Fitting a nanobody to a nuclear transport factor 2 family protein

An arginine on one of the target's helices offered a positive charge right beside a patch of aromatic and aliphatic side chains. It belonged to a nuclear transport factor 2 family protein from Acidimicrobiia, and the binder was a 112-residue nanobody. Every structure and binding outcome here was computed, not measured.

The target sequence: MREDAAMAGDTGGEHAASRNETSAESVVRAYWERVWLERDLDALEDLIADPLVRHTAEGTLSLTRREFRLRLADAFEMVRATEVSIDAITADGPTVWIRLTLRGVSLATAAPMSLAWLAQYRIEAGRIAELWALHQPGTDWSTR

The starting nanobody: EVQLVESGGGLVQAGGSLRLSCVASGIIRSSFDMAWYRQPPGNERDWVATIMFGFIVQADSVKGRFTVSRDNAKNTLYLQMNSLEPEDTATYYCWDYFGNIWGQGTLVTVSS

The predicted pose of the binder on its target:
Amino acid sequence: MREDAAMAGDTGGEHAASRNETSAESVVRAYWERVWLERDLDALEDLIADPLVRHTAEGTLSLTRREFRLRLADAFEMVRATEVSIDAITADGPTVWIRLTLRGVSLATAAPMSLAWLAQYRIEAGRIAELWALHQPGTDWSTR
Amino acid sequence: EVQLVESGGGLVQAGGSLRLSCVASGIIRSSFDMAWYRQPPGNERDWVATIMFGFIVQADSVKGRFTVSRDNAKNTLYLQMNSLEPEDTATYYCWDYFGNIWGQGTLVTVSS
Repeated sequence: MREDAAMAGDTGGEHAASRNETSAESVVRAYWERVWLERDLDALEDLIADPLVRHTAEGTLSLTRREFRLRLADAFEMVRATEVSIDAITADGPTVWIRLTLRGVSLATAAPMSLAWLAQYRIEAGRIAELWALHQPGTDWSTR
Repeated sequence: EVQLVESGGGLVQAGGSLRLSCVASGIIRSSFDMAWYRQPPGNERDWVATIMFGFIVQADSVKGRFTVSRDNAKNTLYLQMNSLEPEDTATYYCWDYFGNIWGQGTLVTVSS
């Protein structure tokens, strides 16, 4: 049990473990890092519930994990994410709110792209189960 | 099941503009991720533009001239085509990534 205080700085984050750091917030951060930046679709087994419910400006869509994986694979043939800037993030229990900017390139044209995201996630059993998102292509909300 | 119906095609002079519509309807839900393709007479179907996961990407041949947009209240995907050239003559189809289905197509003819 004991990684003592000298080792328990913020590397383990656990004294106590603020459950936000090791659970809900970390799931959302891992999703953007492992799936979008690292293009690791196998990570969906760890990070996405089955089904996943997405609410966007286009409406509501419930997807099995397999359906979501296939759509991401199609997207990855068209765009490459090169950077995720998490501009603000906060968690309250299983609920995470995020404002972020995704930067990348179009694989068809090599043109740079950006996408601003504002989203709420509901985490269930360590996985993203539901999200509400608004997004704006071509916008970069990063404070830098 | 999602159904896709394209409209807005027709005959237009070179340099002109058209707006195509693709109405997505279905029993339960429509896709948020869709594309436009076109098939010139006697040729293969070519990709034109995609909206997926909030990204909009376009083929080099239409960049700067065509714009994709979506009206969520009407479940309609649009293709605004400006500065049309005779080489844009084709039957235009929309594609729904969720349902893996095509619309029936709408013919655009650009005369010189």

I have numbered each chain sequentially, without an antibody scheme. That arginine was the target's Arg71, and it formed a salt bridge with the binder's Asp33 in CDR1. From CDR2, the binder's Phe53 and Phe55 lay against the hydrophobic patch around the target's Trp36. All the substitutions were in the binder.

Summary for the first design, p.Ser31Arg/p.Val57Leu: a predicted improvement. In CDR1, Ser31 had only grazed the target's Arg71, and the arginine replacing it found no stable partner. In CDR2, Leu57 kept valine's contacts with the target's Met78 and Met113 and also reached Val79, while Phe53 lost the target's Arg54. The extra hydrophobic packing may have helped, though neither substitution was tested alone. Both were carried forward.

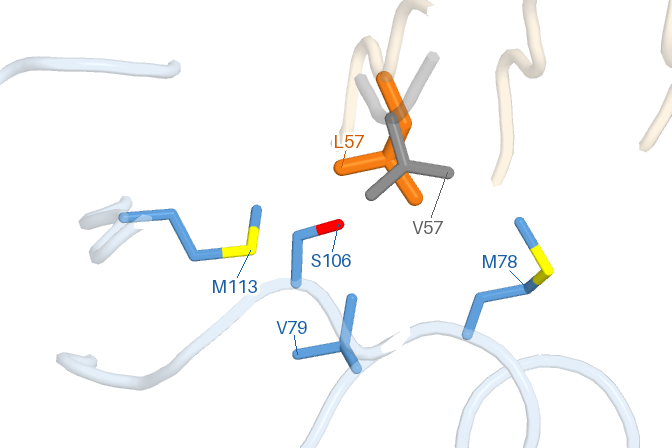
The p.Val57Leu substitution beside the target's Met78, Val79 and Met113, with the old side chain gray, the new one orange and target residues blue. The close-ups each come from a single predicted structure, whose polar contacts are dashed; the description keeps to bonds found in a majority of the models.

Here's my read on p.Ser30Leu/p.Phe55Leu: probably a large loss in affinity. The variant could not be placed on the target with confidence. Ser30 had been a marginal contact, but Phe55 had touched the target's Trp36, Val79, Leu102, Met113 and Leu115. Leucine is also hydrophobic, yet I suspect it could not cover that surface as a broad, flat ring did. The pair was dropped.

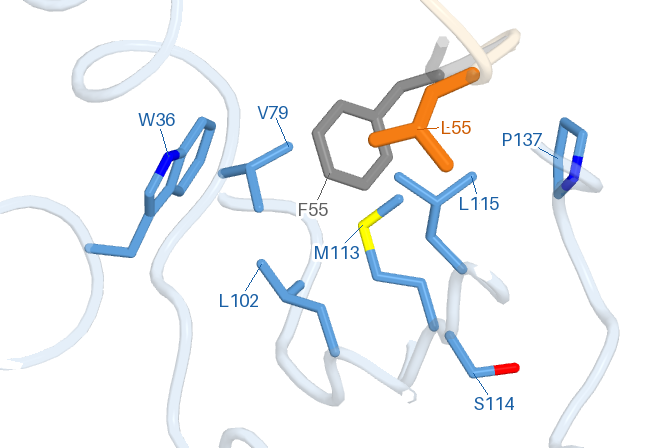
The p.Phe55Leu substitution, laid onto the earlier pose, near the target's Trp36, Val79, Met113 and Leu115.

Against the best design so far, p.Arg29Asn/p.Met52Val/p.Phe53Ile was predicted to leave a far poorer binder. No reliable pose emerged. Arg29 had formed a salt bridge with the target's Glu67, Met52 had rested on its Asp74, Ala75 and Met78, and Phe53 on its Trp36, Phe68, Arg71, Leu72 and Ala75. Removing a charge and shortening two hydrophobic side chains offered several possible causes, which this design could not separate.

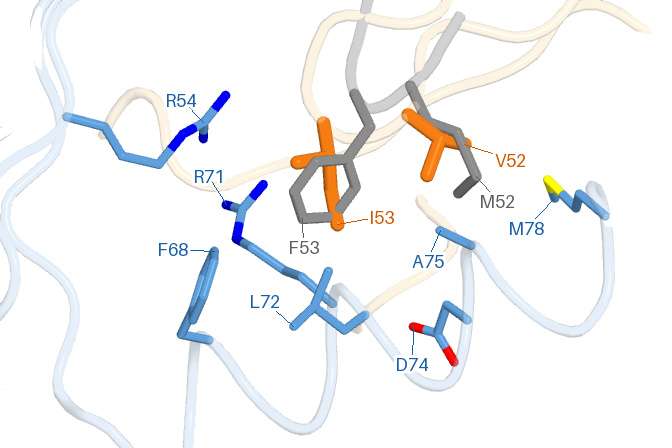
The p.Met52Val/p.Phe53Ile substitutions near the target's Phe68, Arg71, Leu72 and Ala75.

The short version for p.Thr50Trp/p.Gly54Asn/p.Leu57Tyr: likely much worse binding. All three enlarged CDR2 residues, and the pose became uncertain. Thr50 had brushed the target's Met78, Gly54 had sat just off its Leu115, His135 and Pro137, and Leu57 had packed on its Met78, Val79 and Met113. Crowding was a plausible explanation, though glycine may also have allowed a backbone turn that other residues disfavor.

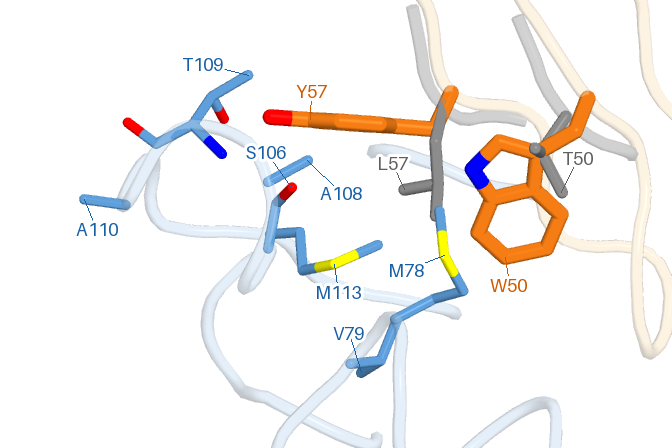
The p.Thr50Trp/p.Leu57Tyr substitutions, laid onto the earlier pose, near the target's Met78, Val79 and Met113.

Regarding the target, the p.Ser30Asp/p.Tyr97Lys variant was modelled as a worse binder than the best design so far. Asp30 packed on the target's Leu61, which serine had hardly reached. In CDR3, Lys97 kept tyrosine's contact with the target's Asp74 and added a salt bridge to its Glu77. Those contacts did not explain the setback. A charge beside leucine, or the missing aromatic ring, may have cost more than an exposed salt bridge returned.

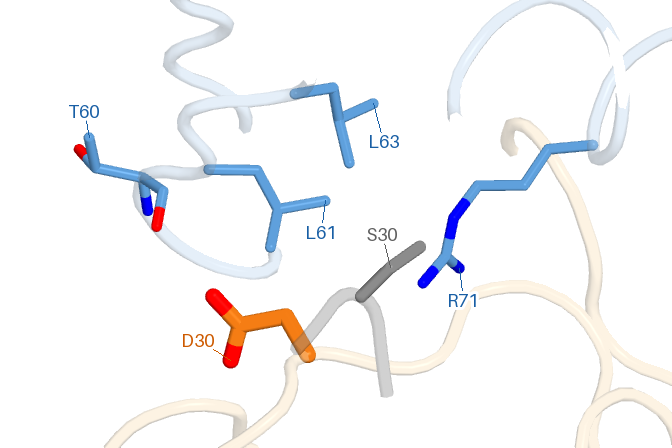
The p.Ser30Asp substitution near the target's Thr60, Leu61, Leu63 and Arg71.

Seemingly, the predicted affinity of p.Met52Phe/p.Gly99Leu was far lower than that of the best design so far. It had no dependable pose. Flexible Met52 had followed the target's helix along Asp74, Ala75 and Met78, where a rigid ring might fit poorly. Gly99 had made no lasting contact, but replacing it could have reshaped CDR3.

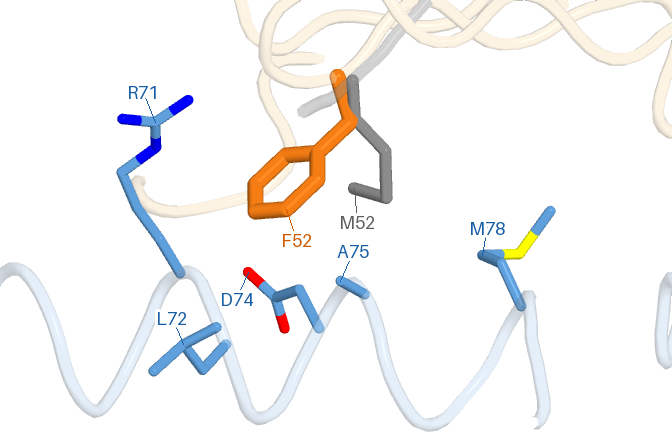
The p.Met52Phe substitution, laid onto the earlier pose, beside the target's Asp74, Ala75 and Met78.

Summary for p.Ile56Ala/p.Tyr97His: a large predicted setback. Ile56 had only skimmed the target's Pro137, and Tyr97 had leaned on its Asp74. The variant could not be positioned reliably, and such modest contacts did not readily explain why. Both replacements were smaller, so they may have removed support for the binder's own loops.

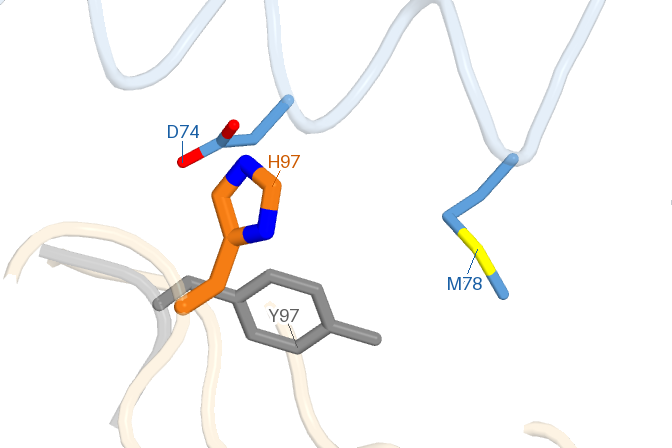
The p.Tyr97His substitution, laid onto the earlier pose, near the target's Asp74 and Met78.

Here's my read on p.Ser30Thr/p.Phe32Glu: probably a large gain in affinity. Phe32 had packed on the target's Leu61. Glu32 instead formed salt bridges with the target's Arg54 and Arg71 and touched its Glu58, while Thr30 took up contact with Leu61. Elsewhere, the binder's Arg29, Met52 and Lys63 gained the target's Leu61, Arg71 and Thr109, respectively, and Leu57 lost Val79. A carboxylate between two arginines was the most persuasive explanation, although threonine came with it. This became the best design so far.

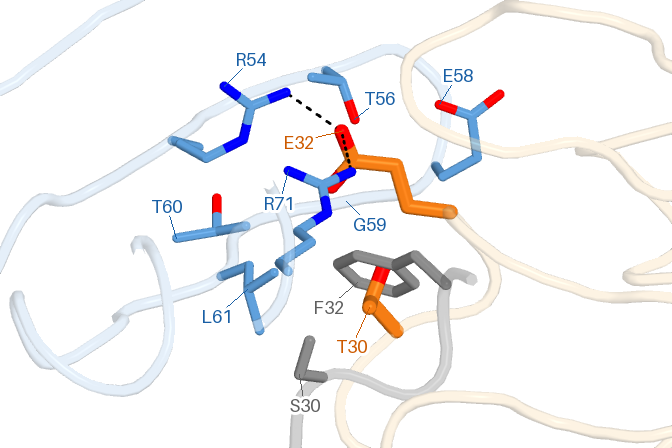
The p.Ser30Thr/p.Phe32Glu substitutions near the target's Arg54, Glu58, Leu61 and Arg71.

Against that design, p.Thr30Trp/p.Thr50Phe/p.Tyr97Lys was predicted to leave a much poorer binder. Trp30 touched the target's Glu58 instead of Leu61, and neighboring Arg29 lost its hold on the target's Leu61, Ser62 and Glu67. Phe50 merely kept threonine's contact with the target's Met78. Tyr97 had by then packed on the target's Arg71 and hydrogen-bonded to its Asp74; lysine formed a salt bridge with Asp74 but gave up Arg71. Some added packing by Met52 and Phe53 evidently did not compensate.

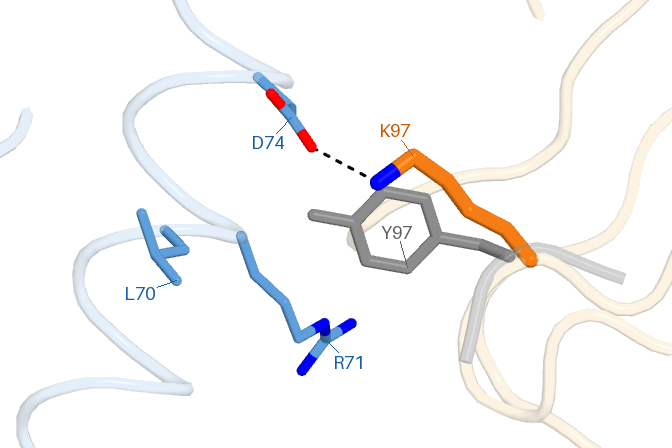
The p.Tyr97Lys substitution near the target's Leu70, Arg71 and Asp74.

The short version for p.Asp33Phe/p.Thr50Ser/p.Gly54Leu: likely far worse binding. Phe33 traded the salt bridge with the target's Arg71 for packing on its Asp74, Ala75 and Met78, and Ser50 let go of Met78. Leu54 reached the target's Trp36, Leu115, Trp117 and His135, which looked attractive in isolation. But the pose shifted, and the binder's Arg29 left its usual partners for the target's Asp74. I inferred that the new hydrophobic contacts came at the expense of the overall fit.

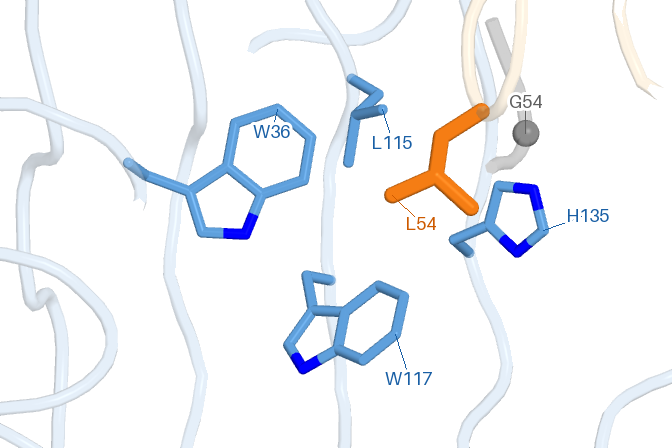
The p.Gly54Leu substitution among the target's Trp36, Leu115, Trp117 and His135.

Regarding the target, p.Phe55Val/p.Ile56Thr was computed to be a far worse binder than the best design so far. No trustworthy pose was found. Valine removed the ring that had spanned the target's Trp36, Val79, Leu102, Met113 and Leu115, and threonine put a polar group where Ile56 had packed on its Pro137. As with leucine at position 55, too little hydrophobic surface may have remained.

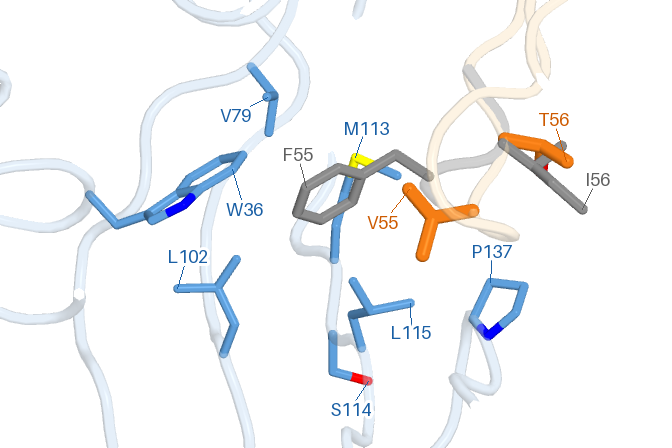
The p.Phe55Val/p.Ile56Thr substitutions, laid onto the earlier pose, near the target's Trp36, Leu115 and Pro137.

Seemingly, the modelled affinity of p.Arg29Tyr/p.Phe53Arg was much lower than that of the best design so far. Its placement was unresolved. Arg29 had packed on the target's Leu61, hydrogen-bonded to the Ser62 backbone and paired with Glu67, a salt bridge tyrosine could not make. Arg53 brought a positive charge to a largely hydrophobic spot flanked by the target's Arg54 and Arg71, presumably a poor match on both counts.

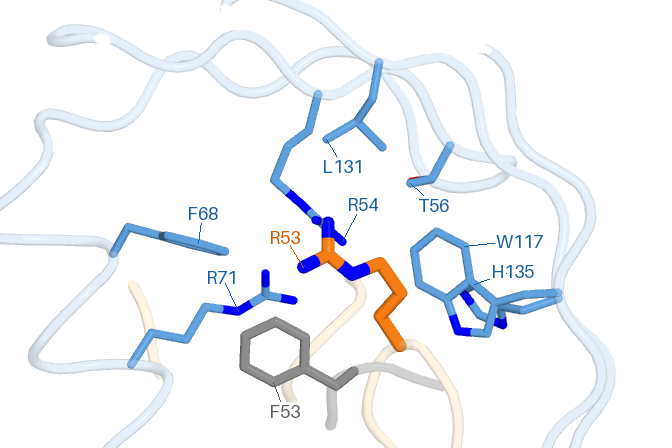
The p.Phe53Arg substitution, laid onto the earlier pose, near the target's Arg54, Phe68 and Arg71.

Summary for p.Glu32Arg/p.Gly54Met: a major predicted setback. Again there was no credible pose. Reversing the charge at position 32 removed the basis for both salt bridges, to the target's Arg54 and Arg71, and probably introduced repulsion. Methionine also added bulk near the target's Leu115 and His135, where glycine had made only glancing contact. Either could have been responsible.

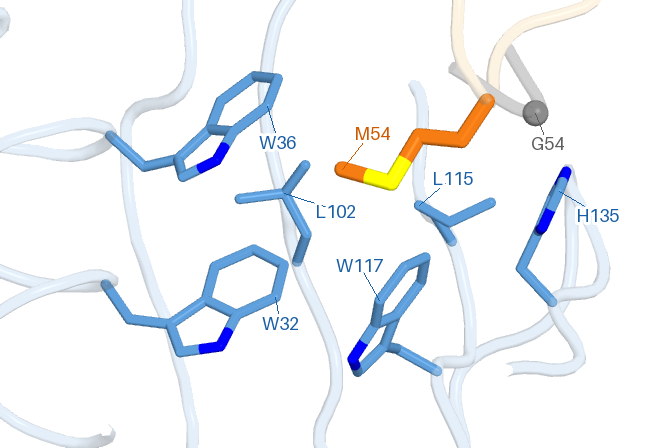
The p.Gly54Met substitution near the target's Trp36, Leu115, Trp117 and His135.

Here's my read on p.Phe53Asp/p.Phe55Leu/p.Phe98Val: probably a severe loss in affinity. Three rings went at once, and the pose was left in doubt. Two had covered the patch around the target's Trp36, while Phe98 in CDR3 had packed on its Leu61, Leu63 and Arg71. Despite the arginines nearby, aspartate seemed unlikely to replace the hydrophobic packing of Phe53.

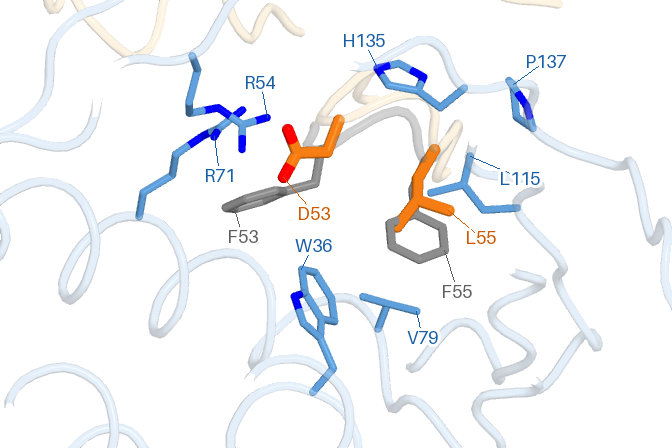
The p.Phe53Asp/p.Phe55Leu substitutions, laid onto the earlier pose, near the target's Trp36, Arg71 and Leu115.

Against the best design so far, p.Thr30Ser/p.Arg31Leu/p.Leu57Val was predicted to leave a better binder. Ser30 kept the target's Leu61 and added Gly59. Where Arg31 had grazed the target's Glu58, Leu31 made a backbone-to-backbone hydrogen bond with it, suggesting that the loop had settled differently. Val57 kept the target's Met78 and Met113 and added Ser106. The binder's Glu32 gained contact with the target's Thr56 and a hydrogen bond to its His135, and Phe53 regained Arg54. The gain came despite losing salt bridges from the binder's Arg29 and Arg70 and a hydrogen bond from its Asn72. All three substitutions were kept.

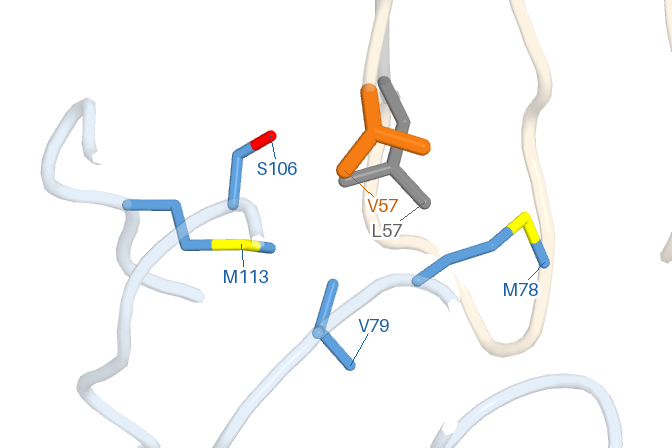
The p.Leu57Val substitution beside the target's Met78, Ser106 and Met113.

That made it the best design overall, with a confidently modelled interface and far better predicted binding than the start. Positions 30 and 57 had returned to their original residues, so the net change was just p.Ser31Leu/p.Phe32Glu.

The final sequence: EVQLVESGGGLVQAGGSLRLSCVASGIIRSLEDMAWYRQPPGNERDWVATIMFGFIVQADSVKGRFTVSRDNAKNTLYLQMNSLEPEDTATYYCWDYFGNIWGQGTLVTVSS

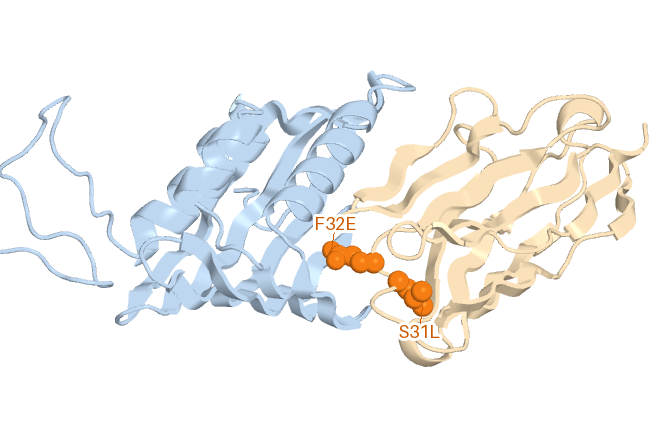
The whole final complex, with the target pale blue, the binder pale orange and side chains differing from the start as orange spheres.

So what did this target want? The predictions favored acidic side chains at binder positions 32 and 33, facing the target's Arg71 and, from position 32, its Arg54. They favored phenylalanines at 53 and 55 over the patch around the target's Trp36, with flexible Met52, glycine at 54, hydrophobic Ile56 and valine or leucine at 57. The best design also held the binder's Tyr97 and Phe98 against the target's Arg71, and used Arg29, a small residue at 30 and Leu31 to follow the target from Glu58 to Ser62, partly through backbone hydrogen bonds.

The predictions disfavored designs that removed those aromatic rings, added bulk at binder positions 30, 50 or 54 in the form of large hydrophobic residues, or pointed positive charge at the target's arginines. Because substitutions always came in groups, these preferences remained inferences, and a new salt bridge or extra packing did not by itself ensure better predicted binding.